# Nanobody edits against a phage single-stranded DNA binding protein

The target is a single-stranded DNA binding protein from an unclassified Caudoviricetes phage, possibly just one domain of it: MSTEITTSTAANPLAGMSATNGIFTTVKGDDFETKAKIFNAVNDAKPVSDLGGKPFEIADLVIESTEFVNEKTGEIEPAVRTIFITPSGDAYQAFSGPIFNAAKRILTLLGEPSQWPAPLKVRVTEEGSGKNRFYKLTLV

The starting binder is a 116-residue nanobody (VHH): EVQLVESGGGQVETGGSLRLSCQASGSIESLEILAWFRQRPGKEREFVATIVVFVNLITYGSSVKGRFTISRDNAKSTVYLQMNSLKPEDTAVYYCYAKDEDTPSWGQGTQVTVSS

The predicted pose of the binder on its target:
Amino acid sequence: MSTEITTSTAANPLAGMSATNGIFTTVKGDDFETKAKIFNAVNDAKPVSDLGGKPFEIADLVIESTEFVNEKTGEIEPAVRTIFITPSGDAYQAFSGPIFNAAKRILTLLGEPSQWPAPLKVRVTEEGSGKNRFYKLTLV
Amino acid sequence: EVQLVESGGGQVETGGSLRLSCQASGSIESLEILAWFRQRPGKEREFVATIVVFVNLITYGSSVKGRFTISRDNAKSTVYLQMNSLKPEDTAVYYCYAKDEDTPSWGQGTQVTVSS
């Protein structure tokens, strides 16, 4: 299924942040270099699980409205992709609701990245076992 | 799990308008995704419109873009679908959808019938 993405103004304390074409980002600016940075983050982001629980720093976030195919039913479901951009420009992503909720809490409690005293050091660990496994993001 | 109840379906002529409503059992501000889906006769259920709630990021299916508008009223815990310029192809059962912590909830559906 093909969807055409449109965005509207955010209705939260982050109303000054950019949300366009199914993508919300904390990256400031609208010039070509900024758009290229966002493009690369969206296109090249690696699963956050690849870090194996190792700490990393967050300089910016991208939130993408997207779809995935449920492997058991074949149906397309809406999903939120959370992308963390490091100071070096590397990107790590997750589709996990708990990770998205952690990103929400970071932005709500700490404000946008420009207000942070330094890039935010975090780690993502897999908790639980079997069907009760989930990802957890913690500040280091 | 959130309970969702759709209303506002009915019969309308080609070119007409309808507004669907979806009442949620609790606050919608904390949810991950709000959406509308539809199932046309003989077809699989398909995406119509989505809101990623926290950042108010809205997406539409290509067949409805420019004609349908998703919105919400947090105070009333209600999601809306304004459907304009309706076509016979829009005839379907429309479903309200919410997702929180990777857990989806579906409404029972409301029938929309667009006559020629």
């Amino acid at each position: 299924m093909s969807t055409e993405i449109t965005t509207s103004t955010a209705a939260n304390p982050l109303a000054g942040m950019s949300a366009t074409n199914g993508i919300f980002t904390t990256v400031k600016g609208d010039d070509f270099e900024t758009k290229a940075k966002i493009f690369n983050a969206v296109n090249d982001a690696k699963p956050v699980s690849d870090l194996g629980g190792k700490p990393f720093e967050i300089a910016d976030l991208v939130i993408e409205s997207t779809e995935f195919v449920n492997e058991k039913t074949g149906e397309i479901e809406p999903a939120v992709r959370t992308i963390f951009i490091t100071p070096s420009g590397d990107a790590y992503q997750a589709f996990s609701g708990p990770i998205f909720n952690a990103a929400k809490r970071i932005l709500t409690l700490l404000g946008e990245p420009s207000q942070w005293p330094a890039p935010l050091k975090v780690r993502v660990t897999e908790e639980g076992s079997g069907k009760n496994r989930f990802y957890k993001l913690t500040l280091v | 799990e959130v309970q969702l109840v759709e209303s506002g379906g009915g019969q309308v002529e080609t070119g007409g308008s309808l507004r669907l409503s979806c009442q949620a059992s609790g606050s919608i501000e904390s949810l991950e995704i709000l959406a509308w889906f539809r199932q046309r006769p003989g077809k699989e259920r398909e995406f119509v419109a989505t809101i990623v709630v926290f950042v108010n990021l809205i997406t539409y299916g290509s067949s409805v873009k420019g004609r349908f508008t998703i919105s919400r009223d947090n105070a009333k815990s209600t999601v809306y679908l304004q459907m304009n310029s309706l076509k016979p192809e829009d005839t379907a059962v429309y479903y309200c959808y919410a997702k929180d912590e990777d857990t989806p909830s579906w409404g029972q559906g409301t029938q929309v019938t667009v006559s020629s």

Every structure and outcome described here is computed, not measured. Residues are numbered sequentially along each chain, without an antibody numbering scheme.

The site includes a helical stretch of the target from G97 to T108 and strands carrying I23, F24, S65 and E75 to V80. In the starting model, the binder's CDR1 spans the helix and the strand at P78, CDR2 lies across the strands and reaches the helix, and CDR3 meets target P78, G97 and N101. Each step edits the best design so far, called the reference.

## Loops spanning the helix and strands

Against the starting reference, S30K/I33V/F54V/I58G is predicted to lose heavily on binding. The variant cannot be placed on the target with confidence. In the reference, the backbone of binder S30 hydrogen-bonds to target K104, I33 rests on target P78, A79 and V80, F54 lies against target K104 and L107, and I58 makes only glancing contact. The edits shrink two hydrophobic contacts, bring a positive charge near K104 and probably loosen CDR2. Any of these could be responsible, and none is kept.

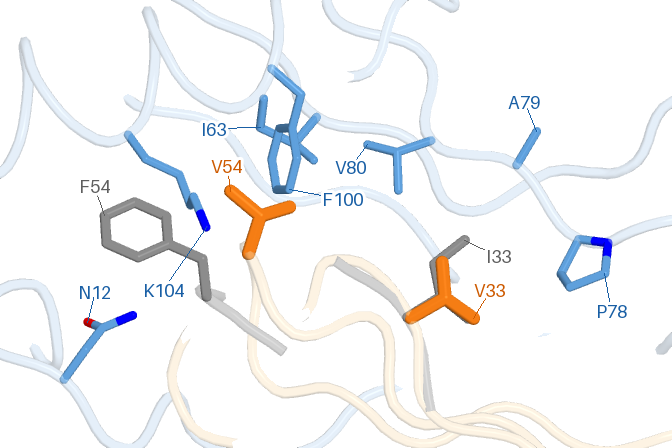
F54V and I33V are laid onto the earlier pose near target P78, V80, F100 and K104, with old side chains gray, new ones orange and target residues blue. In every panel, a dashed line is a polar contact in that particular model; the text goes by what most predictions agree on, which may be fewer bonds.

If E32D is made, the binder is predicted to bind better. Like the glutamate, the aspartate in CDR1 sits against target F100, but it adds a salt bridge to target K104. Binder E101 also settles against target G97, P98 and N101. The shorter side chain seems to place its charge more usefully beside the helix. This variant becomes the reference.

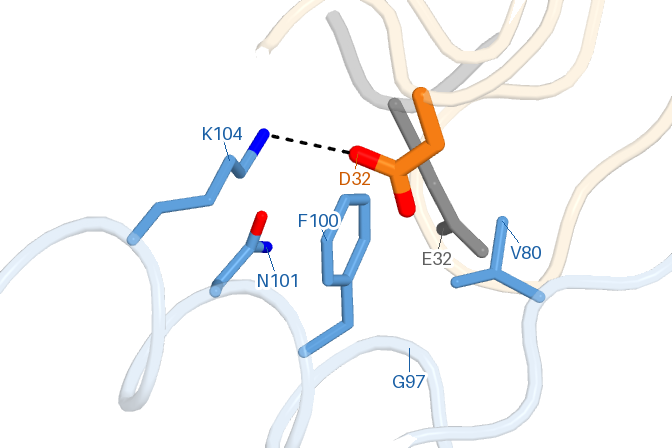
E32D is shown with target V80, G97, F100, N101 and K104.

Next comes E29L/I33N/V52I/D100E, and the prediction is enhanced binding. Binder E29 had no lasting contact, whereas the backbones of L29, S30 and L31 now all hydrogen-bond to target K104. N33 trades some of the isoleucine's packing for a hydrogen bond to the backbone of target P78, while staying against V80. I52 covers the same target residues as the valine, S65, V80 and F100, and binder position 100 still makes no steady contact.

Binder T50 also gains contact with P78, but K99 gives up its hydrogen bond there, and D32 loses both its packing and its salt bridge. Gripping the lysine with backbone carbonyls may repay these losses, although no single edit can be credited. All four are carried forward.

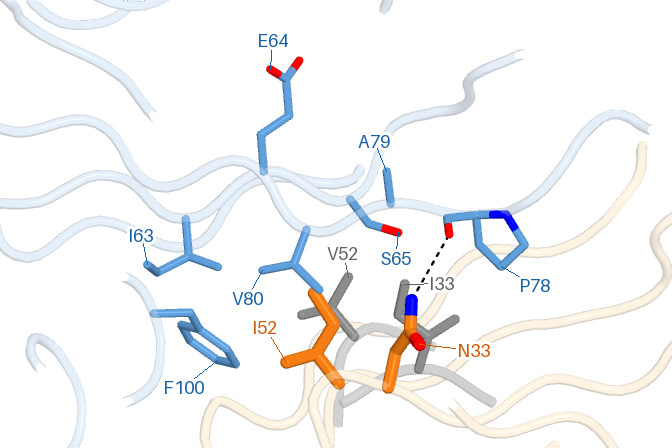
V52I and I33N are shown with target S65, P78, A79, V80 and F100.

Predicted binding strength for S30D/I58P/E101N is higher than for the reference. Binder D30 keeps the backbone bond to target K104 and puts a negative charge nearby. P58, replacing an isoleucine that only grazed target A19, has no steady contact but may stiffen CDR2. Binder N101 lies on target P98 and hydrogen-bonds to target N101, just as the glutamate did. Elsewhere, binder F47 meets target P78, and T59 recovers a hydrogen bond to target S65 seen in the starting model. The edited residues' contacts hardly change, so they do not explain the gain. This variant is the new reference.

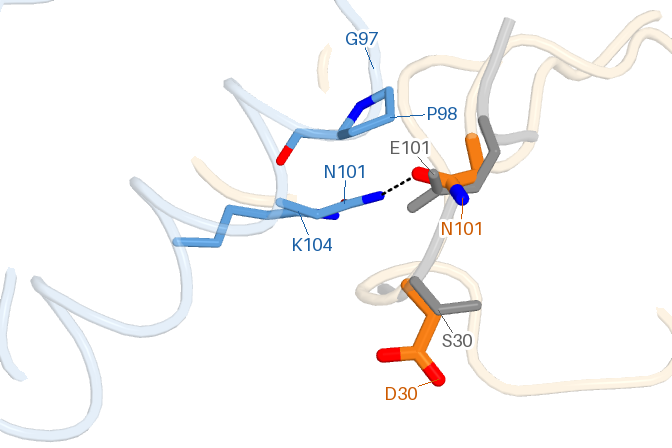
E101N and S30D are shown with target G97, P98, N101 and K104.

## CDR2 and the strands around S65

L57F in the binder is expected to lower affinity. The leucine lies on target G22 and I23, and the phenylalanine keeps these contacts while extending to A19. However, binder T59 loses its hydrogen bond to target S65. The larger ring may nudge the loop, so that extra surface comes at the cost of a precise polar contact. L57 stays.

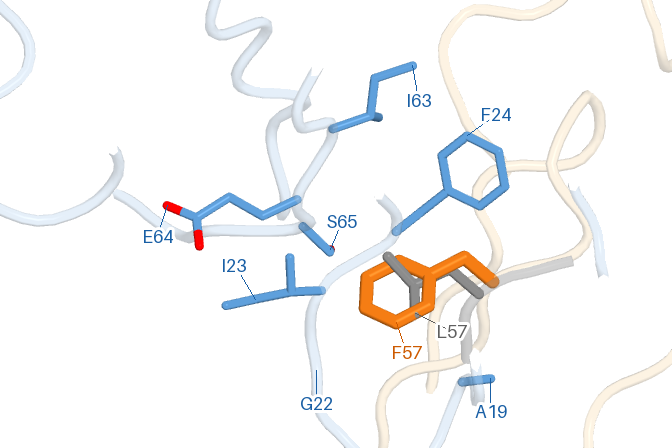
L57F is shown with target A19, G22, I23, F24 and S65.

The L29I/I52R/V55L/N101T variant shows greatly reduced binding in the prediction. No reliable complex emerges. In the reference, binder L29 bonds to target K104 through its backbone, V55 rests on target F24, and binder N101 pairs with target N101. I52R is a plausible suspect, since it puts a long, charged side chain where isoleucine lies against target V80 and F100, but the other edits may contribute. The reference is unchanged.

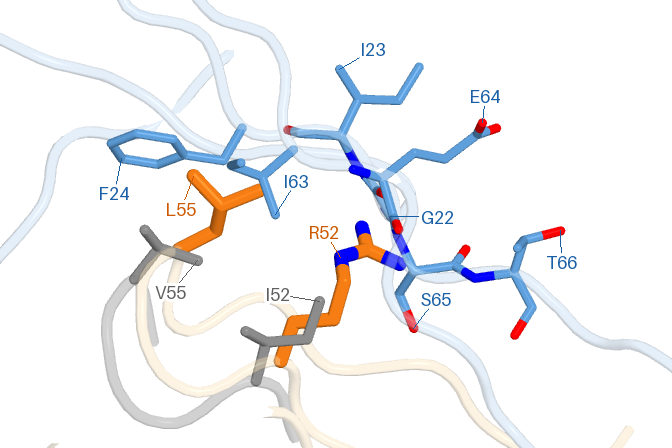
I52R and V55L are laid onto the earlier pose near target F24, I63, E64 and S65.

Against the reference, L31I/N33F/T59V is predicted to lose on binding. Binder I31 preserves the backbone bond to target K104. F33 lies on target P78 and V80, but its ring cannot make the asparagine's hydrogen bond. V59 has the shape of threonine without the hydroxyl, so it forfeits the bond to target S65 and only brushes that residue and G22. The loss of these polar contacts is a reasonable explanation, and the edits are dropped.

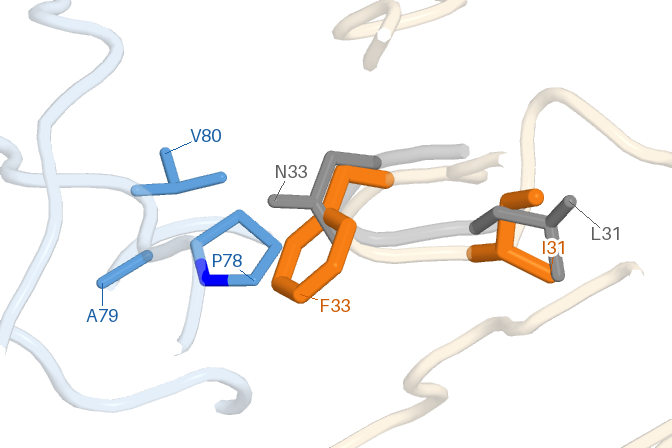
N33F and L31I are shown with target P78, A79 and V80.

With D32Y/T59I/N101Q, the binder is predicted to bind far worse. Its position on the target becomes uncertain. Tyrosine adds bulk where binder D32 only skims target V80 and the helix. Isoleucine again removes the hydroxyl that bonds to target S65, and glutamine lengthens the side chain that pairs with target N101. Their effects cannot be separated, and the reference stands.

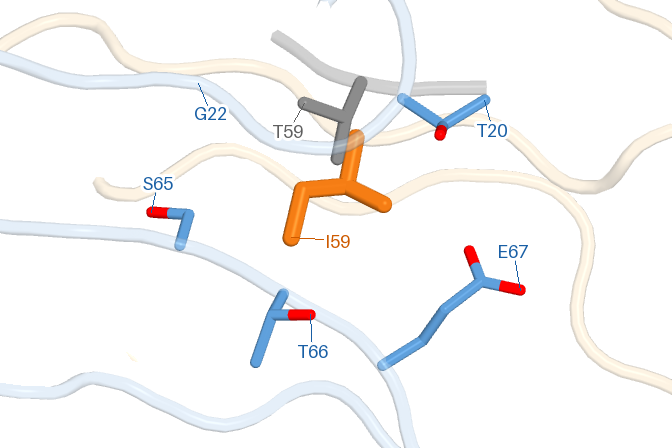
T59I is shown with target T20, G22, S65, T66 and E67.

## CDR3 and the start of the helix

For D102H, the prediction is sharply reduced binding. Binder D102 hydrogen-bonds to the backbone of target G97, at the start of the helix, where exposed amide groups generally suit a carboxylate. The histidine instead leans on target S96. Although binder Y97 gains contact with target E77, D30 and L31 lose their backbone bonds to K104. The aspartate therefore seems to steady the interface well beyond CDR3, and it is retained.

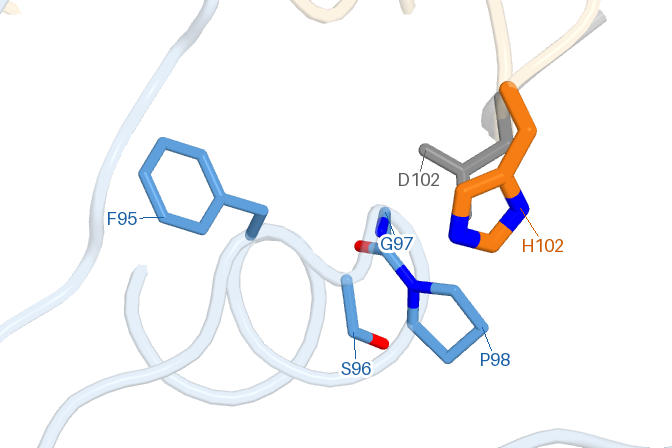
D102H is shown with target F95, S96, G97 and P98.

Binding for N101K is predicted to be weaker than for the reference. The binder's asparagine rests on target P98 and hydrogen-bonds to target N101, whereas the lysine makes only slight contact with these and G97. A long side chain that can only donate hydrogen bonds appears to suit this spot less well than asparagine or the earlier glutamate. The edit is not kept.

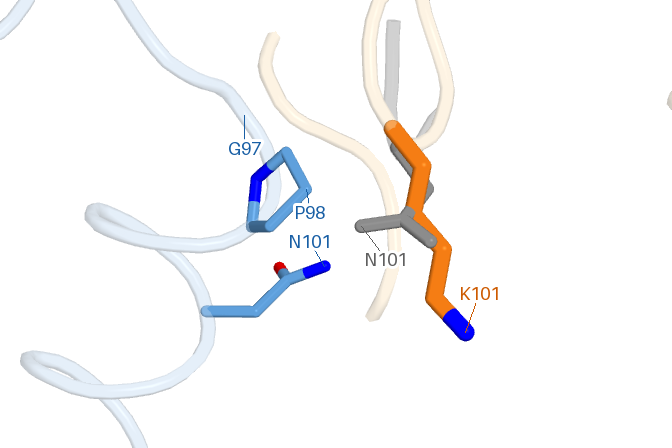
Binder edit N101K is shown with target G97, P98 and N101.

D32E/V55I/N101E is expected to lower affinity. Locally, some contacts increase: binder E32 bonds to the backbone of target G97 and lies against G97 and F100, while I55 reaches target I63 as well as F24. Binder E101 keeps the bond to target N101 but leaves P98. Farther away, D30 and L31 release target K104, and F54 loses contact with target L107. Those losses probably outweigh the gains, and the reference remains.

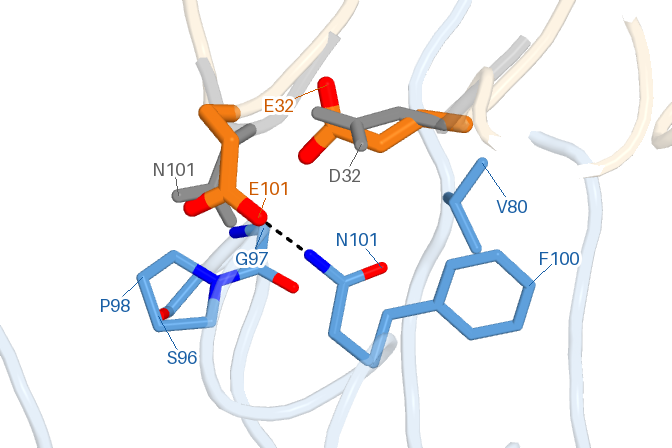
D32E and N101E are shown with target V80, G97, P98, F100 and N101.

The D102I variant shows much weaker binding in the model. Isoleucine cannot bond to the backbone of target G97 and finds no stable partner. The binder shifts, and L29, D30 and L31 all lose their backbone bonds to target K104. Binder D32 regains its salt bridge to that lysine, which is apparently poor compensation. As with histidine, the result suggests that D102 anchors the binder, so it stays.

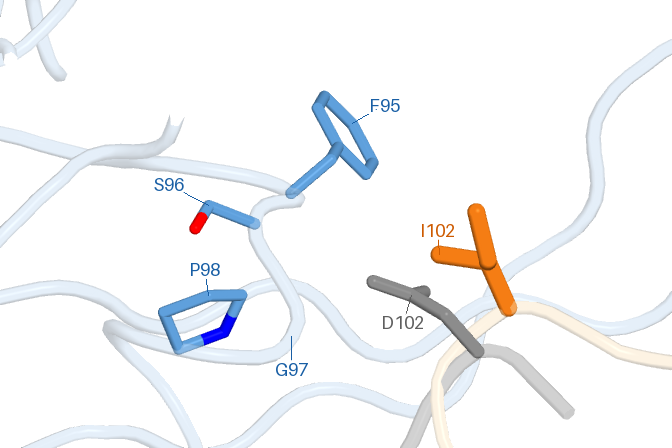
D102I is shown with target F95, S96, G97 and P98.

## The surfaces around K104 and P78

Against the reference, F54R is predicted to lose by a wide margin. No convincing binding arrangement is found. The binder's phenylalanine lies against target L107 and K104, presumably along the lysine's hydrocarbon stem. Arginine removes the ring and brings a like charge next to K104, and either could be costly. F54V was also part of a variant that fared badly, consistent with a need for a large hydrophobic group. F54 is retained.

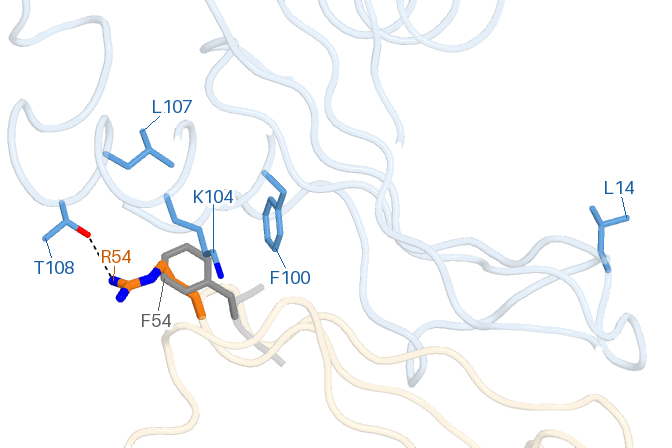
F54R is shown with target L14, F100, K104, L107 and T108.

If L29I/D30N/I52V is made, the binder is predicted to bind worse. Binder I29 loses the backbone bond to target K104, perhaps because branching close to the main chain alters the loop. N30 keeps its bond but lacks the negative charge. V52 touches target S65, V80 and F100 as before, with less bulk. Each could contribute, and none is adopted.

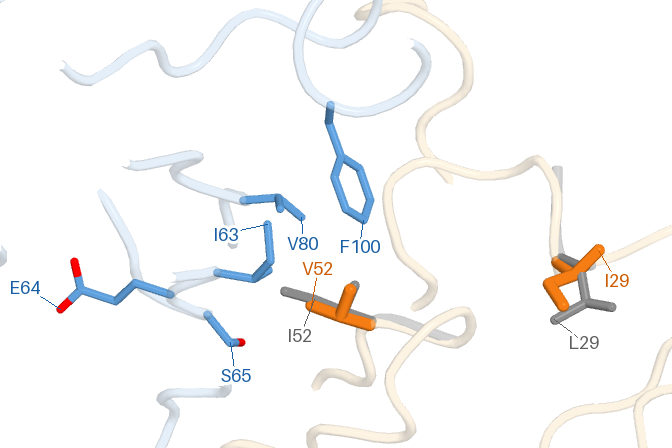
I52V and L29I are shown with target I63, S65, V80 and F100.

For D32S/A35L/T50S/D102R, the prediction is greatly reduced binding. Binder S32 now rests on target F100 and L35 on target P78, both closer contacts than before, while S50 leaves P78 and only grazes target S65. R102 gives up the bond to target G97 and brushes the positively charged target K131 and R133. The binder shifts, and although V55 gains target I63, D30 loses K104, F37 loses P78, and R45 loses its salt bridge to target E75. The single edits at position 102 suggest that removing the aspartate accounts for much of this. The variant is set aside.

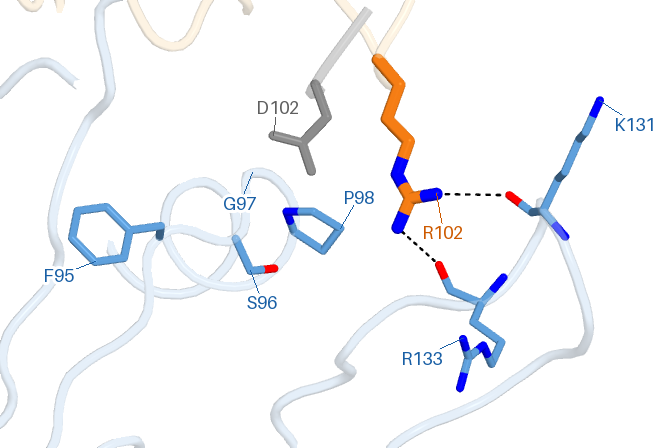
D102R is shown with target S96, G97, P98, K131 and R133.

## The whole interface

The best design carries E29L/S30D/E32D/I33N/V52I/I58P/D100E/E101N. It has a confidently modelled interface and is predicted to bind far better than the starting nanobody.

Its sequence is: EVQLVESGGGQVETGGSLRLSCQASGSILDLDNLAWFRQRPGKEREFVATIIVFVNLPTYGSSVKGRFTISRDNAKSTVYLQMNSLKPEDTAVYYCYAKENDTPSWGQGTQVTVSS

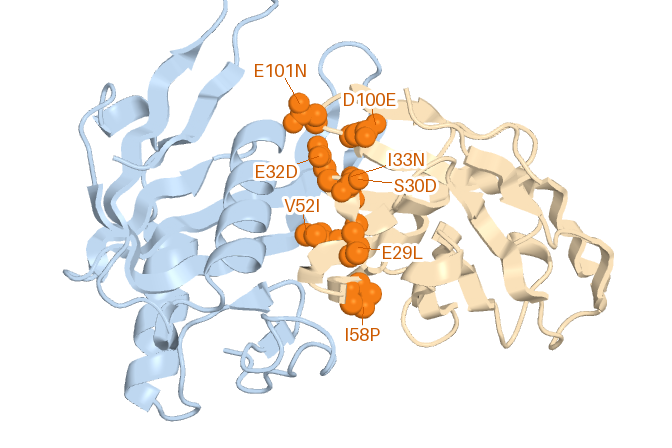
The final complex is shown with the target pale blue, the binder pale orange and side chains that differ from the start as orange spheres.

The predictions favor a binder that holds the target helix at two places. Binder D102 bonds to the backbone of target G97, supported by a hydrogen-bonding residue such as asparagine at binder position 101. Farther along, the backbone of binder residues 29 to 31 grips target K104, while the ring of F54 covers K104 and L107. At binder position 32, aspartate is favored over glutamate.

On the strands, the models favor aliphatic side chains at binder positions 52, 55 and 57, along with hydrogen bonds from N33 to the target P78 backbone and from T59 to target S65. Binder F37, F47 and T50 surround P78, R45 pairs with target E75, and Y97 and K99 engage target E77. Several of these preferences rest on combined edits or untested positions and are less certain.

The clearest changes to avoid are replacing binder D102, putting a positive charge at binder position 54 or 101, and enlarging L57 to a ring. Added contacts are generally not predicted to pay when they cost the hydrogen bonds to target G97, K104 or S65.